Scientist: The target is the bacterial toxin HigB-1: MIHSFKDARLENLFRQGKHQAGLPTEITESIISRLAVIHSATTVKDLTSNSLRYEKLPMTRNKYSSVRVNSKYRLFFTWNDGAHDVHLSAHNYKSLLN

The starting design is an antibody Fv: VH: EVQLVESGGGLVQPGRSLRLSCAASGFFFKYFDMNWVRQAPGKGLEWVSGINNDGSSTSYADSVQGRFTISRDNGKNSLYLQMNSLRAEDTALYFCAKSHLSPPGDQGIDVWGQGTMVTVSS VL: QSELTQPRSVSGSPGQSVTISCTGSSSDIGGGNAVHWYQQHPGKAPKLLISGDKRYDSGVPDRFSGSKSGNTASLTISGLQAEDEADYYCQSYDSSLGILVFGTGTDVTVL

The two are predicted to dock like this:
């Protein structure tokens, strides 16, 4: 279950299912598909049993997890009885280290 | 723009059937639960039926159970209501309604169509 | 079939606050399920105003607020305006029946 978003555009995409200005148009359906899977998950194990490429991120001392959207983008979140702080990022993990 | 456009309403005699359609656009239809909600003239809103995103689970109000069947075609972005054995009390404006994604038990309806009128009269 | 109880009508002058109650049972509001509020102007489809305890989006004026306690939810319109004259419905989920349930509706009149 998704409890919170870091990005209001992702929250609006999740709730409404329509394109959002500023999100990459070519991957919007892939984003909503991954959000739906994260939302239906009750444990982290539900995220590891499909093609999501789930990872905990050791550079964040395993605070953050991610799932793959495509070769450029991943969804990042923390897990505490569901996903928190959900956001989209391309290749830069630096914001998660600060 | 998100749109839901209903069709298939009309005047029918009691005991007859109608099939309502709803064409959805402007959002990723296959990820969202859908509903039919009706409103009799001068009356309040009544939830009629719901269907989950892939069509594997359906639910109905007691007043229509066994007579109405909700279905969807995600390839055509379409929602349907087959209404059999129509009664005078089924006379209402029928809205196609989209649920937003939310935790179980917290679903609300964020997009409504303009409705299609069904009148059941002899 | 279950329905949530609302007053038939409320009225207020421009600038005043009005509150609409929505009373359910332990199987819906009292079970902790969210309450949503809809505004319906004559001849129009309903519009979602409040989802749970928050305005649904930034297009909903700040003067609309929702709360709940026990079996009862409330919609408050502070600083009532002429355009707020409409019908208002609450909605929740009945966990025992597995269905959505609407309130009886409230006609708000601006004097």
């Amino acid at each position: 279950m998704i409890h919170s978003f870091k990005d209001a555009r992702l929250e609006n995409l999740f709730r409404q299912g329509k394109h959002q200005a500023g999100l990459p148009t070519e991957i919007t359906e892939s984003i909503i598909s991954r959000l739906a899977v994260i939302h239906s998950a009750t444990t982290v194990k539900d995220l590891t049993s499909n093609s999501l490429r789930y990872e905990k991120l050791p550079m964040t001392r395993n605070k953050y997890s991610s799932v793959r959207v495509n070769s450029k983008y991943r969804l990042f979140f923390t897990w505490n009885d569901g996903a928190h702080d959900v956001h989209l990022s391309a290749h830069n993990y630096k914001s998660l280290l600060n | 723009e998100v749109q839901l456009v209903e069709s298939g309403g009309g005047l029918v005699q009691p005991g007859r059937s109608l099939r309502l359609s709803c064409a959805a656009s402007g959002f990723f239809f296959k990820y969202f639960d859908m509903n039919w909600v009706r409103q009799a003239p001068g009356k309040g809103l009544e939830w009629v039926s719901g269907i989950n995103n892939d069509g594997s689970s359906t639910s109905y109000a007691d007043s229509v159970q066994g007579r109405f069947t909700i279905s969807r075609d995600n390839g055509k972005n379409s929602l349907y209501l087959q209404m059999n054995s129509l009664r005078a009390e089924d006379t209402a404006l029928y809205f196609c309604a989209k649920s937003h994604l939310s935790p179980p038990g917290d679903q609300g309806i964020d997009v409504w169509g303009q409705g299609t009128m069904v009148t059941v009269s002899s | 079939q279950s329905e949530l109880t609302q007053p038939r009508s409320v009225s207020g002058s421009p600038g005043q606050s009005v509150t609409i109650s929505c009373t359910g049972s332990s199987s819906d509001i009292g079970g902790g399920n969210a309450v949503h509020w809809y505004q319906q102007h004559p001849g129009k489809a309903p519009k979602l105003l409040i989802s749970g305890d928050k305005r649904y989006d930034s297009g909903v004026p700040d003067r609309f607020s929702g709360s709940k306690s026990g079996n009862t939810a409330s919609l408050t319109i502070s600083g009532l305006q002429a355009e707020d004259e409409a019908d208002y419905y609450c909605q929740s989920y009945d966990s025992s029946l597995g269905i959505l349930v609407f309130g009886t509706g409230t006609d708000v009149t601006v004097l």

How does it sit?

Colleague: Every structure and outcome here is computed, not measured in an assay. Numbering is sequential along each chain; binder residues are marked heavy or light, and the rest are the target's.

In CDR-H1, heavy Phe28 and heavy Tyr31 lie against the helix bearing Glu29 and Ile32, heavy Lys30 forms a salt bridge with Glu29, and heavy Phe32 covers Arg15 to Gly17. CDR-H3 reaches Met1, Phe14, Arg15 and His39, while light Tyr56 rests on Arg15.

Scientist: Would the heavy Leu101Ala mutant bind better or worse than the start?

Colleague: Far better, by prediction, so it becomes the working design. Alanine keeps the contact with Phe14 and adds a backbone-to-backbone hydrogen bond with Arg15. That bond may explain the gain, though it needs no particular side chain.

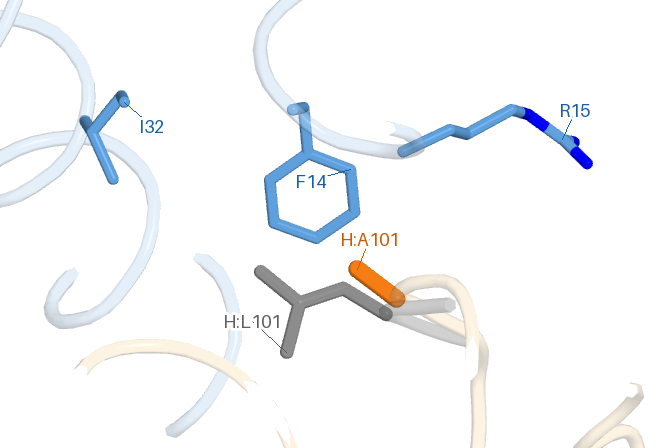
Heavy Leu101Ala, old side chain gray and new orange, with target Phe14, Arg15 and Ile32 in blue. Each close-up shows one of several predicted models, with close polar atoms joined by dashes; the text follows the consensus of the predictions, so the two can differ.

Scientist: What about heavy Phe27His + heavy Phe32Tyr + light Ser51Trp? Worth it?

Colleague: Probably not; binding is predicted to fall sharply. Heavy Phe32 sat against Arg15, Gln16 and Gly17, while the other two only grazed the target. The mutant cannot be placed reliably, so the cause stays open.

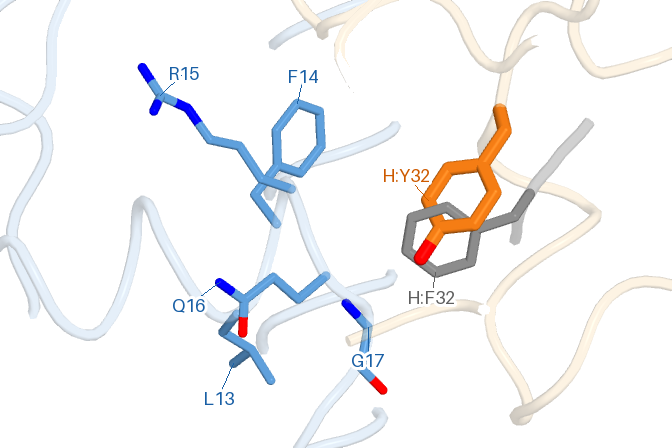
Heavy Phe32Tyr beside target Leu13 through Gly17.

Scientist: Does heavy Pro104Asn + light Tyr93Ser enhance binding?

Colleague: Yes, it is predicted to, and both substitutions are kept. Heavy Pro104 skimmed Met1; asparagine also skims Ile2 and His3, and neighbouring heavy Pro103 now meets His3. Light 93 has no lasting contact either way. Removing proline may let the loop settle, but the two effects cannot be separated.

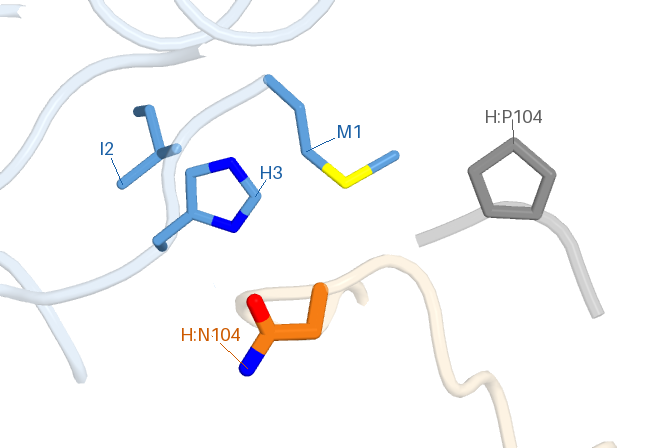
Heavy Pro104Asn near target Met1, Ile2 and His3, with the old binder overlaid on the new pose.

Scientist: How does heavy Phe28Ile + heavy Asp110Lys affect the thermodynamic favourability of binding?

Colleague: It is predicted to drop steeply, with no dependable placement for the mutant. Heavy Phe28 spanned a broad patch including Leu13, Thr28 and Ile32, and heavy Asp110 lay at the edge of Arg15. Losing the ring or putting a positive charge near arginine could each hurt.

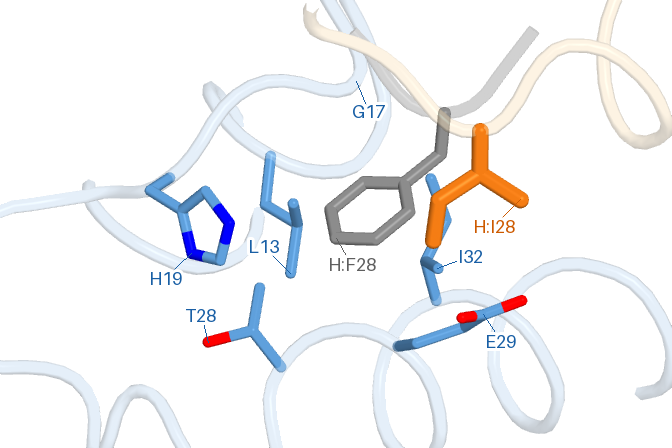
Heavy Phe28Ile overlaid on the earlier design's pose, near target Leu13, Thr28 and Ile32.

Scientist: Would heavy Ala101Arg + heavy Ser102Glu + heavy Asp106Gly bind better or worse than the working design?

Colleague: Better, in the prediction, and all three carry forward. Heavy Arg101 keeps alanine's contacts and adds a hydrogen bond to the Phe14 backbone. Where serine hardly reached the target, heavy Glu102 lies along Arg15 and pairs with its positive charge. Heavy Pro103 gains Glu11 and Arg15, and heavy Asn104 bonds to the His3 backbone. Heavy 106 stays off the interface. The salt bridge is a plausible contributor, though this mutant does not isolate it.

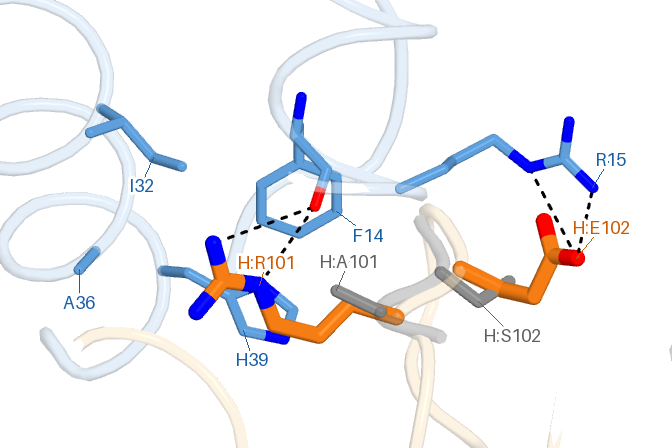
Heavy Ala101Arg and heavy Ser102Glu with target Phe14, Arg15 and His39.

Scientist: Is heavy Gly26Asp + heavy Asp110Tyr worth making?

Colleague: Probably not; a large loss of binding is predicted. Heavy 26 still only brushes Lys18. The tyrosine lies against Arg15 and hydrogen-bonds to it, but heavy Arg101 loses its hold on both Phe14 and Arg15. The new contact may come at the expense of the loop's existing fit.

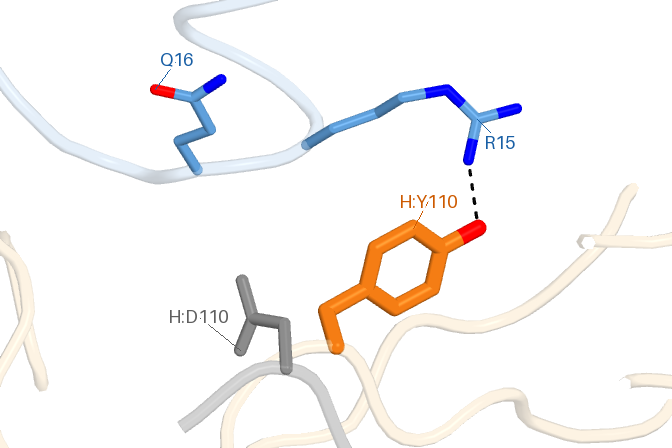
Heavy Asp110Tyr beside target Arg15 and Gln16.

Scientist: Does heavy Phe28Tyr + heavy Asn104Leu + heavy Gly106Asn enhance binding?

Colleague: No, it reduces predicted binding. Heavy Asn104 made hydrogen bonds with Ile2 and His3; leucine, with its nonpolar side chain, merely leans on His3. Heavy Tyr28 loses Leu13, heavy Pro103 loses Glu11, and heavy 106 remains uninvolved. The missing hydrogen bonds are a reasonable suspect.

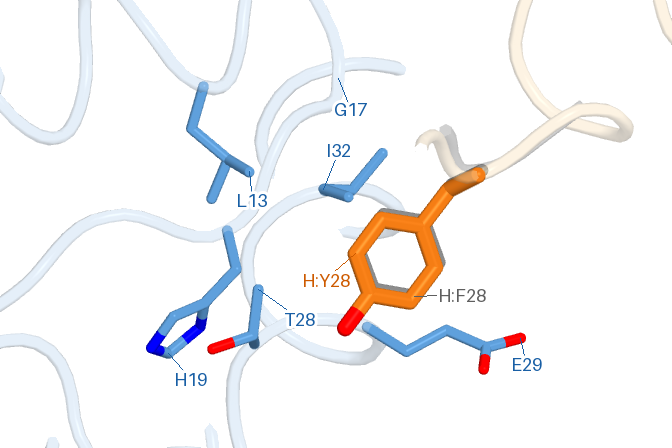
Heavy Phe28Tyr with target Leu13, Thr28, Glu29 and Ile32.

Scientist: What happens to the favourability of binding with heavy Phe28Leu + heavy Arg101Met + light Tyr56Ile?

Colleague: It goes far down, as modelled. Heavy Leu28 keeps the backbone bond to Gly17 but, of the ring's four packing partners, only Ile32. Heavy Met101 still meets Phe14. Light Tyr56 hydrogen-bonded to Arg15 and Gln16, whereas isoleucine comes away from the target. New polar contacts from light Ser51 and light Lys54 apparently cannot make up for these losses.

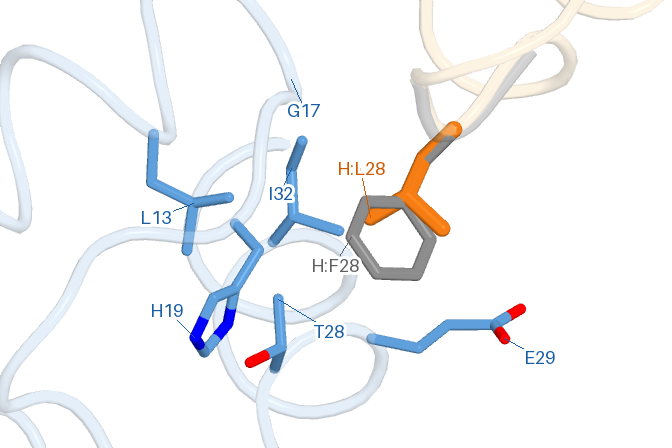
Heavy Phe28Leu with target Leu13, Gly17 and Ile32.

Scientist: Would heavy Phe27Tyr + heavy Asn104Phe + light Tyr56Trp bind better or worse?

Colleague: Worse than the working design, by prediction. Heavy 27 stays peripheral. Heavy Phe104 touches Met1 and His3, and light Trp56 touches Arg15 and Gln16, but both positions lose their hydrogen bonds. Heavy Pro103 also leaves Phe5 and Glu11. Bulk seems a poor replacement for those polar contacts.

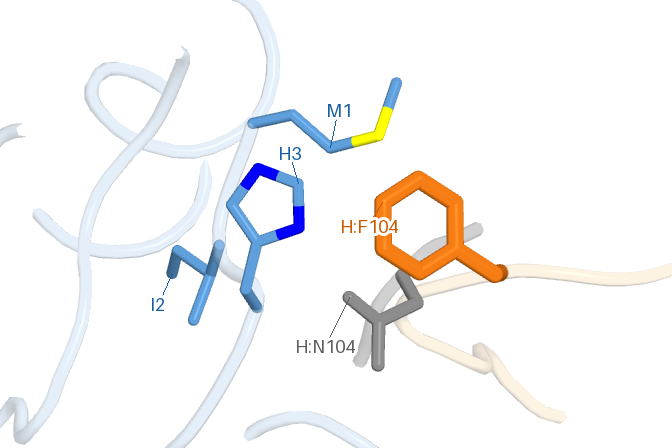
Heavy Asn104Phe beside target Met1, Ile2 and His3.

Scientist: And heavy Phe28Leu + heavy Arg101Met + heavy Glu102Gly? Worth it?

Colleague: Probably not; much weaker binding is expected. Leucine again covers Ile32 without reaching Leu13, Thr28 or Glu29, and glycine has no side chain to pair with Arg15. Methionine keeps the backbone bond to Arg15, but heavy Asn104 loses its bonds to the target backbone. Both loops seem to loosen together.

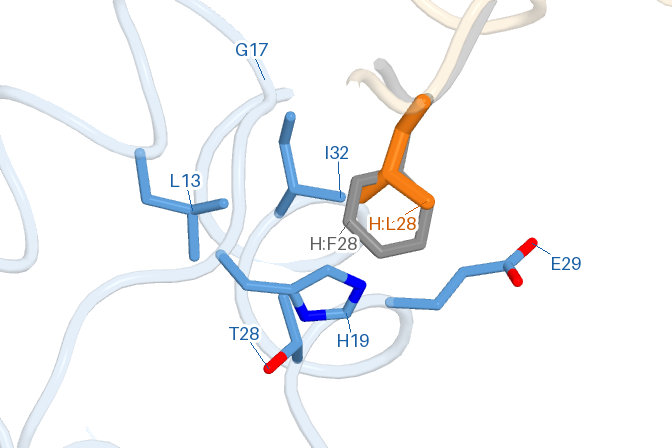
Heavy Phe28Leu with target Leu13, Thr28, Glu29 and Ile32.

Scientist: Does heavy Phe32Ser + heavy Arg101Tyr enhance binding?

Colleague: No, computed binding is greatly reduced. Heavy Phe32 covered Arg15, Gln16 and Gly17, and little serine holds none of them. Heavy Tyr101 retains the Phe14 packing and the Arg15 bond, losing the bond to the Phe14 backbone. Uncovering that stretch may be the larger cost, though neither substitution is isolated.

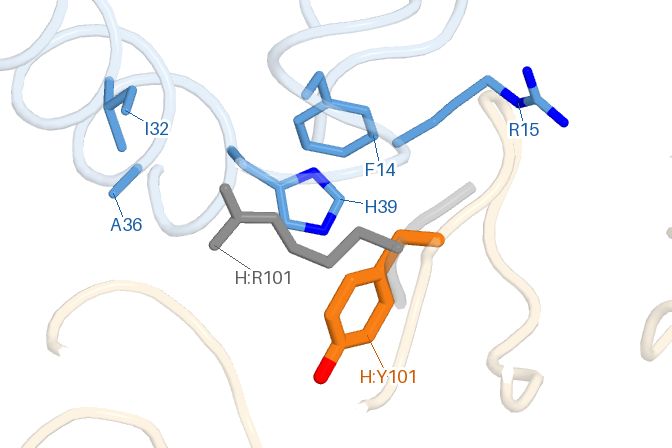
Heavy Arg101Tyr with target Phe14, Arg15 and His39.

Scientist: How is the favourability of binding affected by heavy Gly105Phe + light Tyr56Trp?

Colleague: It is predicted to go down. Heavy Gly105 just reached Met1 and His39, and phenylalanine finds no stable partner. Tryptophan again packs without tyrosine's hydrogen bonds. Heavy Glu102 and heavy Pro103 both lose packing against Arg15, suggesting that one or both substitutions disturb CDR-H3.

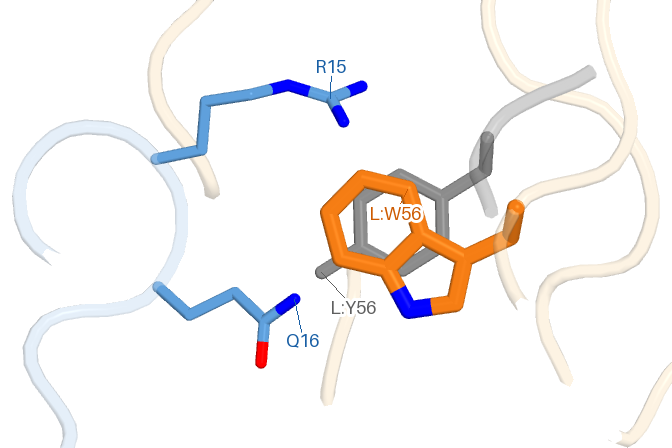
Light Tyr56Trp beside target Arg15 and Gln16.

Scientist: Would heavy Glu102Ser + heavy Asn104Ser bind better or worse?

Colleague: Worse, according to the prediction. The Arg15 salt bridge goes, as do the hydrogen bonds to Ile2 and His3. Serine is polar, but it lacks glutamate's charge and may be too short to stand in for asparagine.

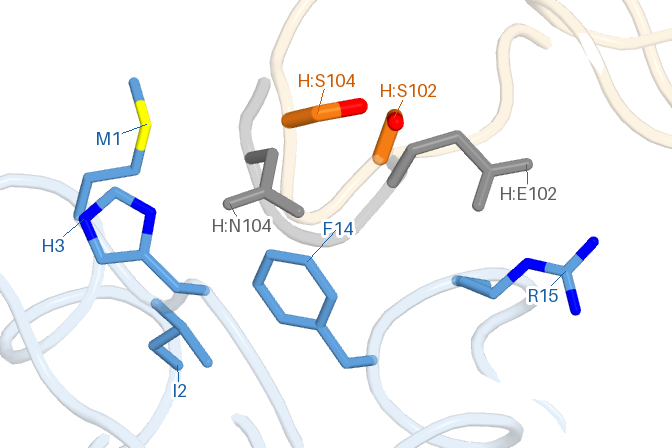
Heavy Glu102Ser and heavy Asn104Ser with target Ile2, His3 and Arg15.

Scientist: Is heavy Arg101Met worth it alone?

Colleague: Not for binding; little change is expected, so arginine stays. Methionine gives up the hydrogen bond to Phe14 but still lies against that residue, adds His39 and keeps the backbone bond to Arg15. The charge therefore looks dispensable, which points to the accompanying substitutions in the earlier methionine mutants.

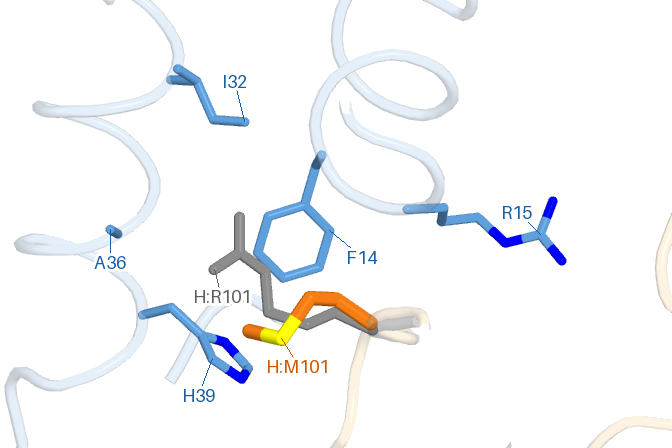
Heavy Arg101Met with target Phe14, Arg15 and His39.

Scientist: Does heavy Phe28Tyr + heavy Arg101Leu enhance binding?

Colleague: No, predicted binding is essentially unaltered, and the working design stands. Tyrosine loses Leu13 but keeps Thr28, Glu29 and Ile32, so an aromatic ring seems to suffice. Heavy Leu101 touches Phe14 and now makes the Arg15 backbone bond it lacked at the start. That suggests the loop's seating matters more here than side-chain size.

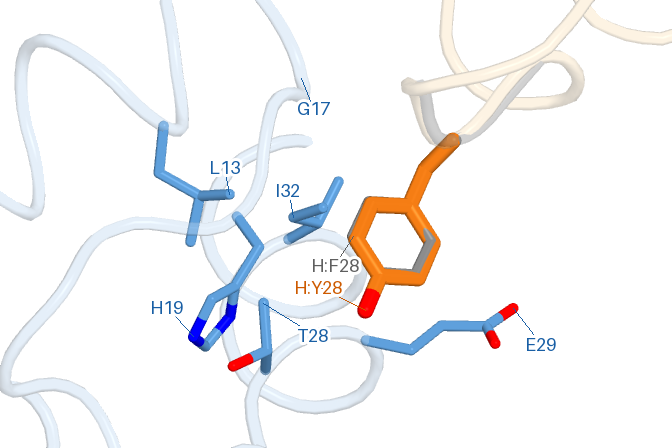
Heavy Phe28Tyr with target Leu13, Gly17, Glu29 and Ile32.

Scientist: How does heavy Glu102Ser alone affect the favourability of binding?

Colleague: It goes down in the prediction. Serine loses the salt bridge and packing with Arg15, heavy Pro103 leaves Glu11 and Arg15, and heavy Asn104 loses its bond to Ile2. This isolates the value of glutamate, which probably also positions its neighbours.

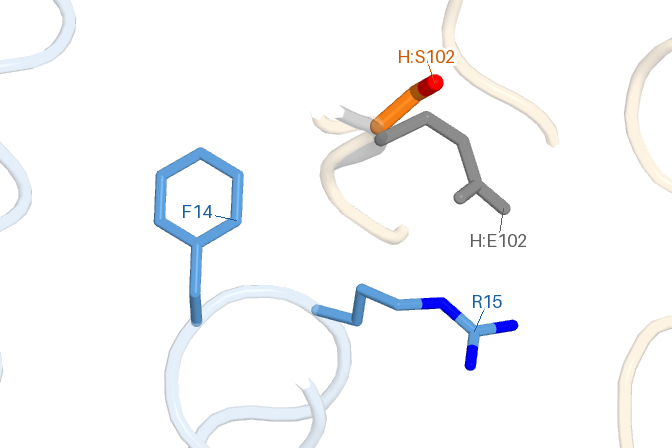
Heavy Glu102Ser beside target Phe14 and Arg15.

Scientist: Would heavy Arg101Phe + light Tyr56Asn bind better or worse?

Colleague: Far worse, as modelled. Heavy Phe101 makes much the same contacts as the tolerated methionine. Light Asn56, however, loses Arg15 and scarcely reaches Gln16, and heavy Glu102 no longer lies along Arg15. Heavy His100 and light Ser51 pick up bonds to that arginine, apparently without compensating. The tyrosine's removal is the likelier cause.

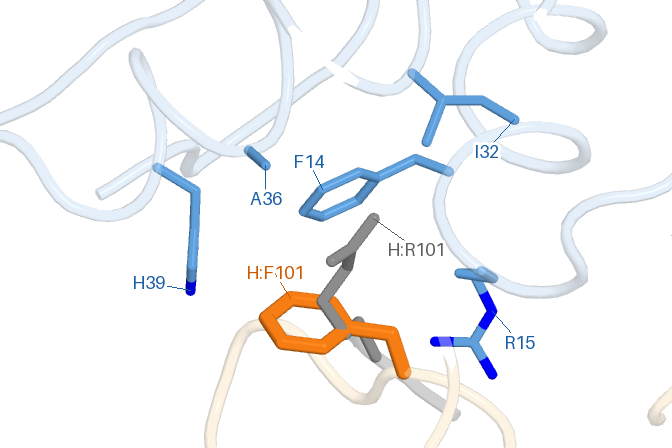
Heavy Arg101Phe with target Phe14, Arg15 and His39.

Scientist: What about light Tyr56Glu? Worth it?

Colleague: Probably not; binding is predicted to fall. Glutamate does form a salt bridge with Arg15, but gives up tyrosine's packing and hydrogen bonds, while heavy 102 to 104 each lose a contact. With heavy Glu102 already offering a negative charge, Arg15 may be better served by a ring here.

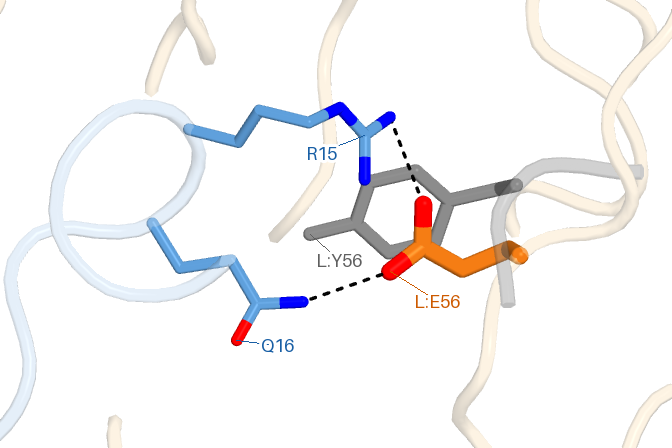
Light Tyr56Glu beside target Arg15 and Gln16.

Scientist: Which design comes out best overall?

Colleague: The one carrying heavy Leu101Arg + heavy Ser102Glu + heavy Pro104Asn + heavy Asp106Gly + light Tyr93Ser, predicted to bind far better than the start: VH: EVQLVESGGGLVQPGRSLRLSCAASGFFFKYFDMNWVRQAPGKGLEWVSGINNDGSSTSYADSVQGRFTISRDNGKNSLYLQMNSLRAEDTALYFCAKSHREPNGGQGIDVWGQGTMVTVSS VL: QSELTQPRSVSGSPGQSVTISCTGSSSDIGGGNAVHWYQQHPGKAPKLLISGDKRYDSGVPDRFSGSKSGNTASLTISGLQAEDEADYYCQSSDSSLGILVFGTGTDVTVL

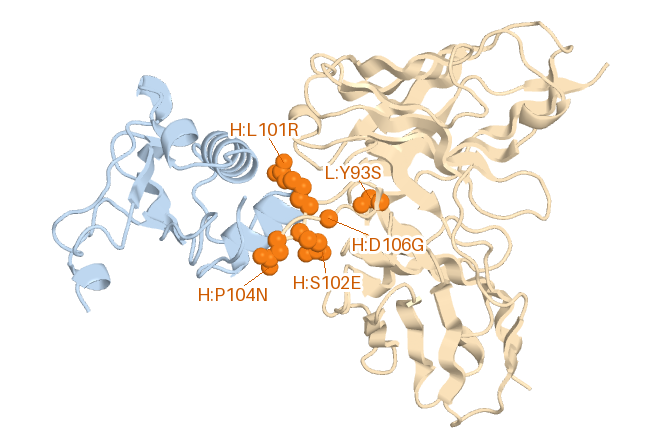
The whole final complex, target pale blue and binder pale orange, with side chains that differ from the start as orange spheres.

Scientist: So what does this target want from a binder?

Colleague: The predictions favour surrounding Arg15, with glutamate at heavy 102, tyrosine at light 56, phenylalanine at heavy 32 and a backbone hydrogen bond from heavy 101. In the final loop, arginine, methionine or leucine appears to serve at heavy 101. On either side, they favour an aromatic ring at heavy 28 against Thr28, Glu29 and Ile32, and asparagine at heavy 104 bonding to Ile2 and His3.

They argue against removing the acid at heavy 102 or replacing light Tyr56, even for a salt bridge. Aliphatic residues at heavy 28, serine at heavy 32, hydrophobic residues or serine at heavy 104, and lysine or tyrosine at heavy 110 also look unfavourable, though that evidence comes only from combined substitutions.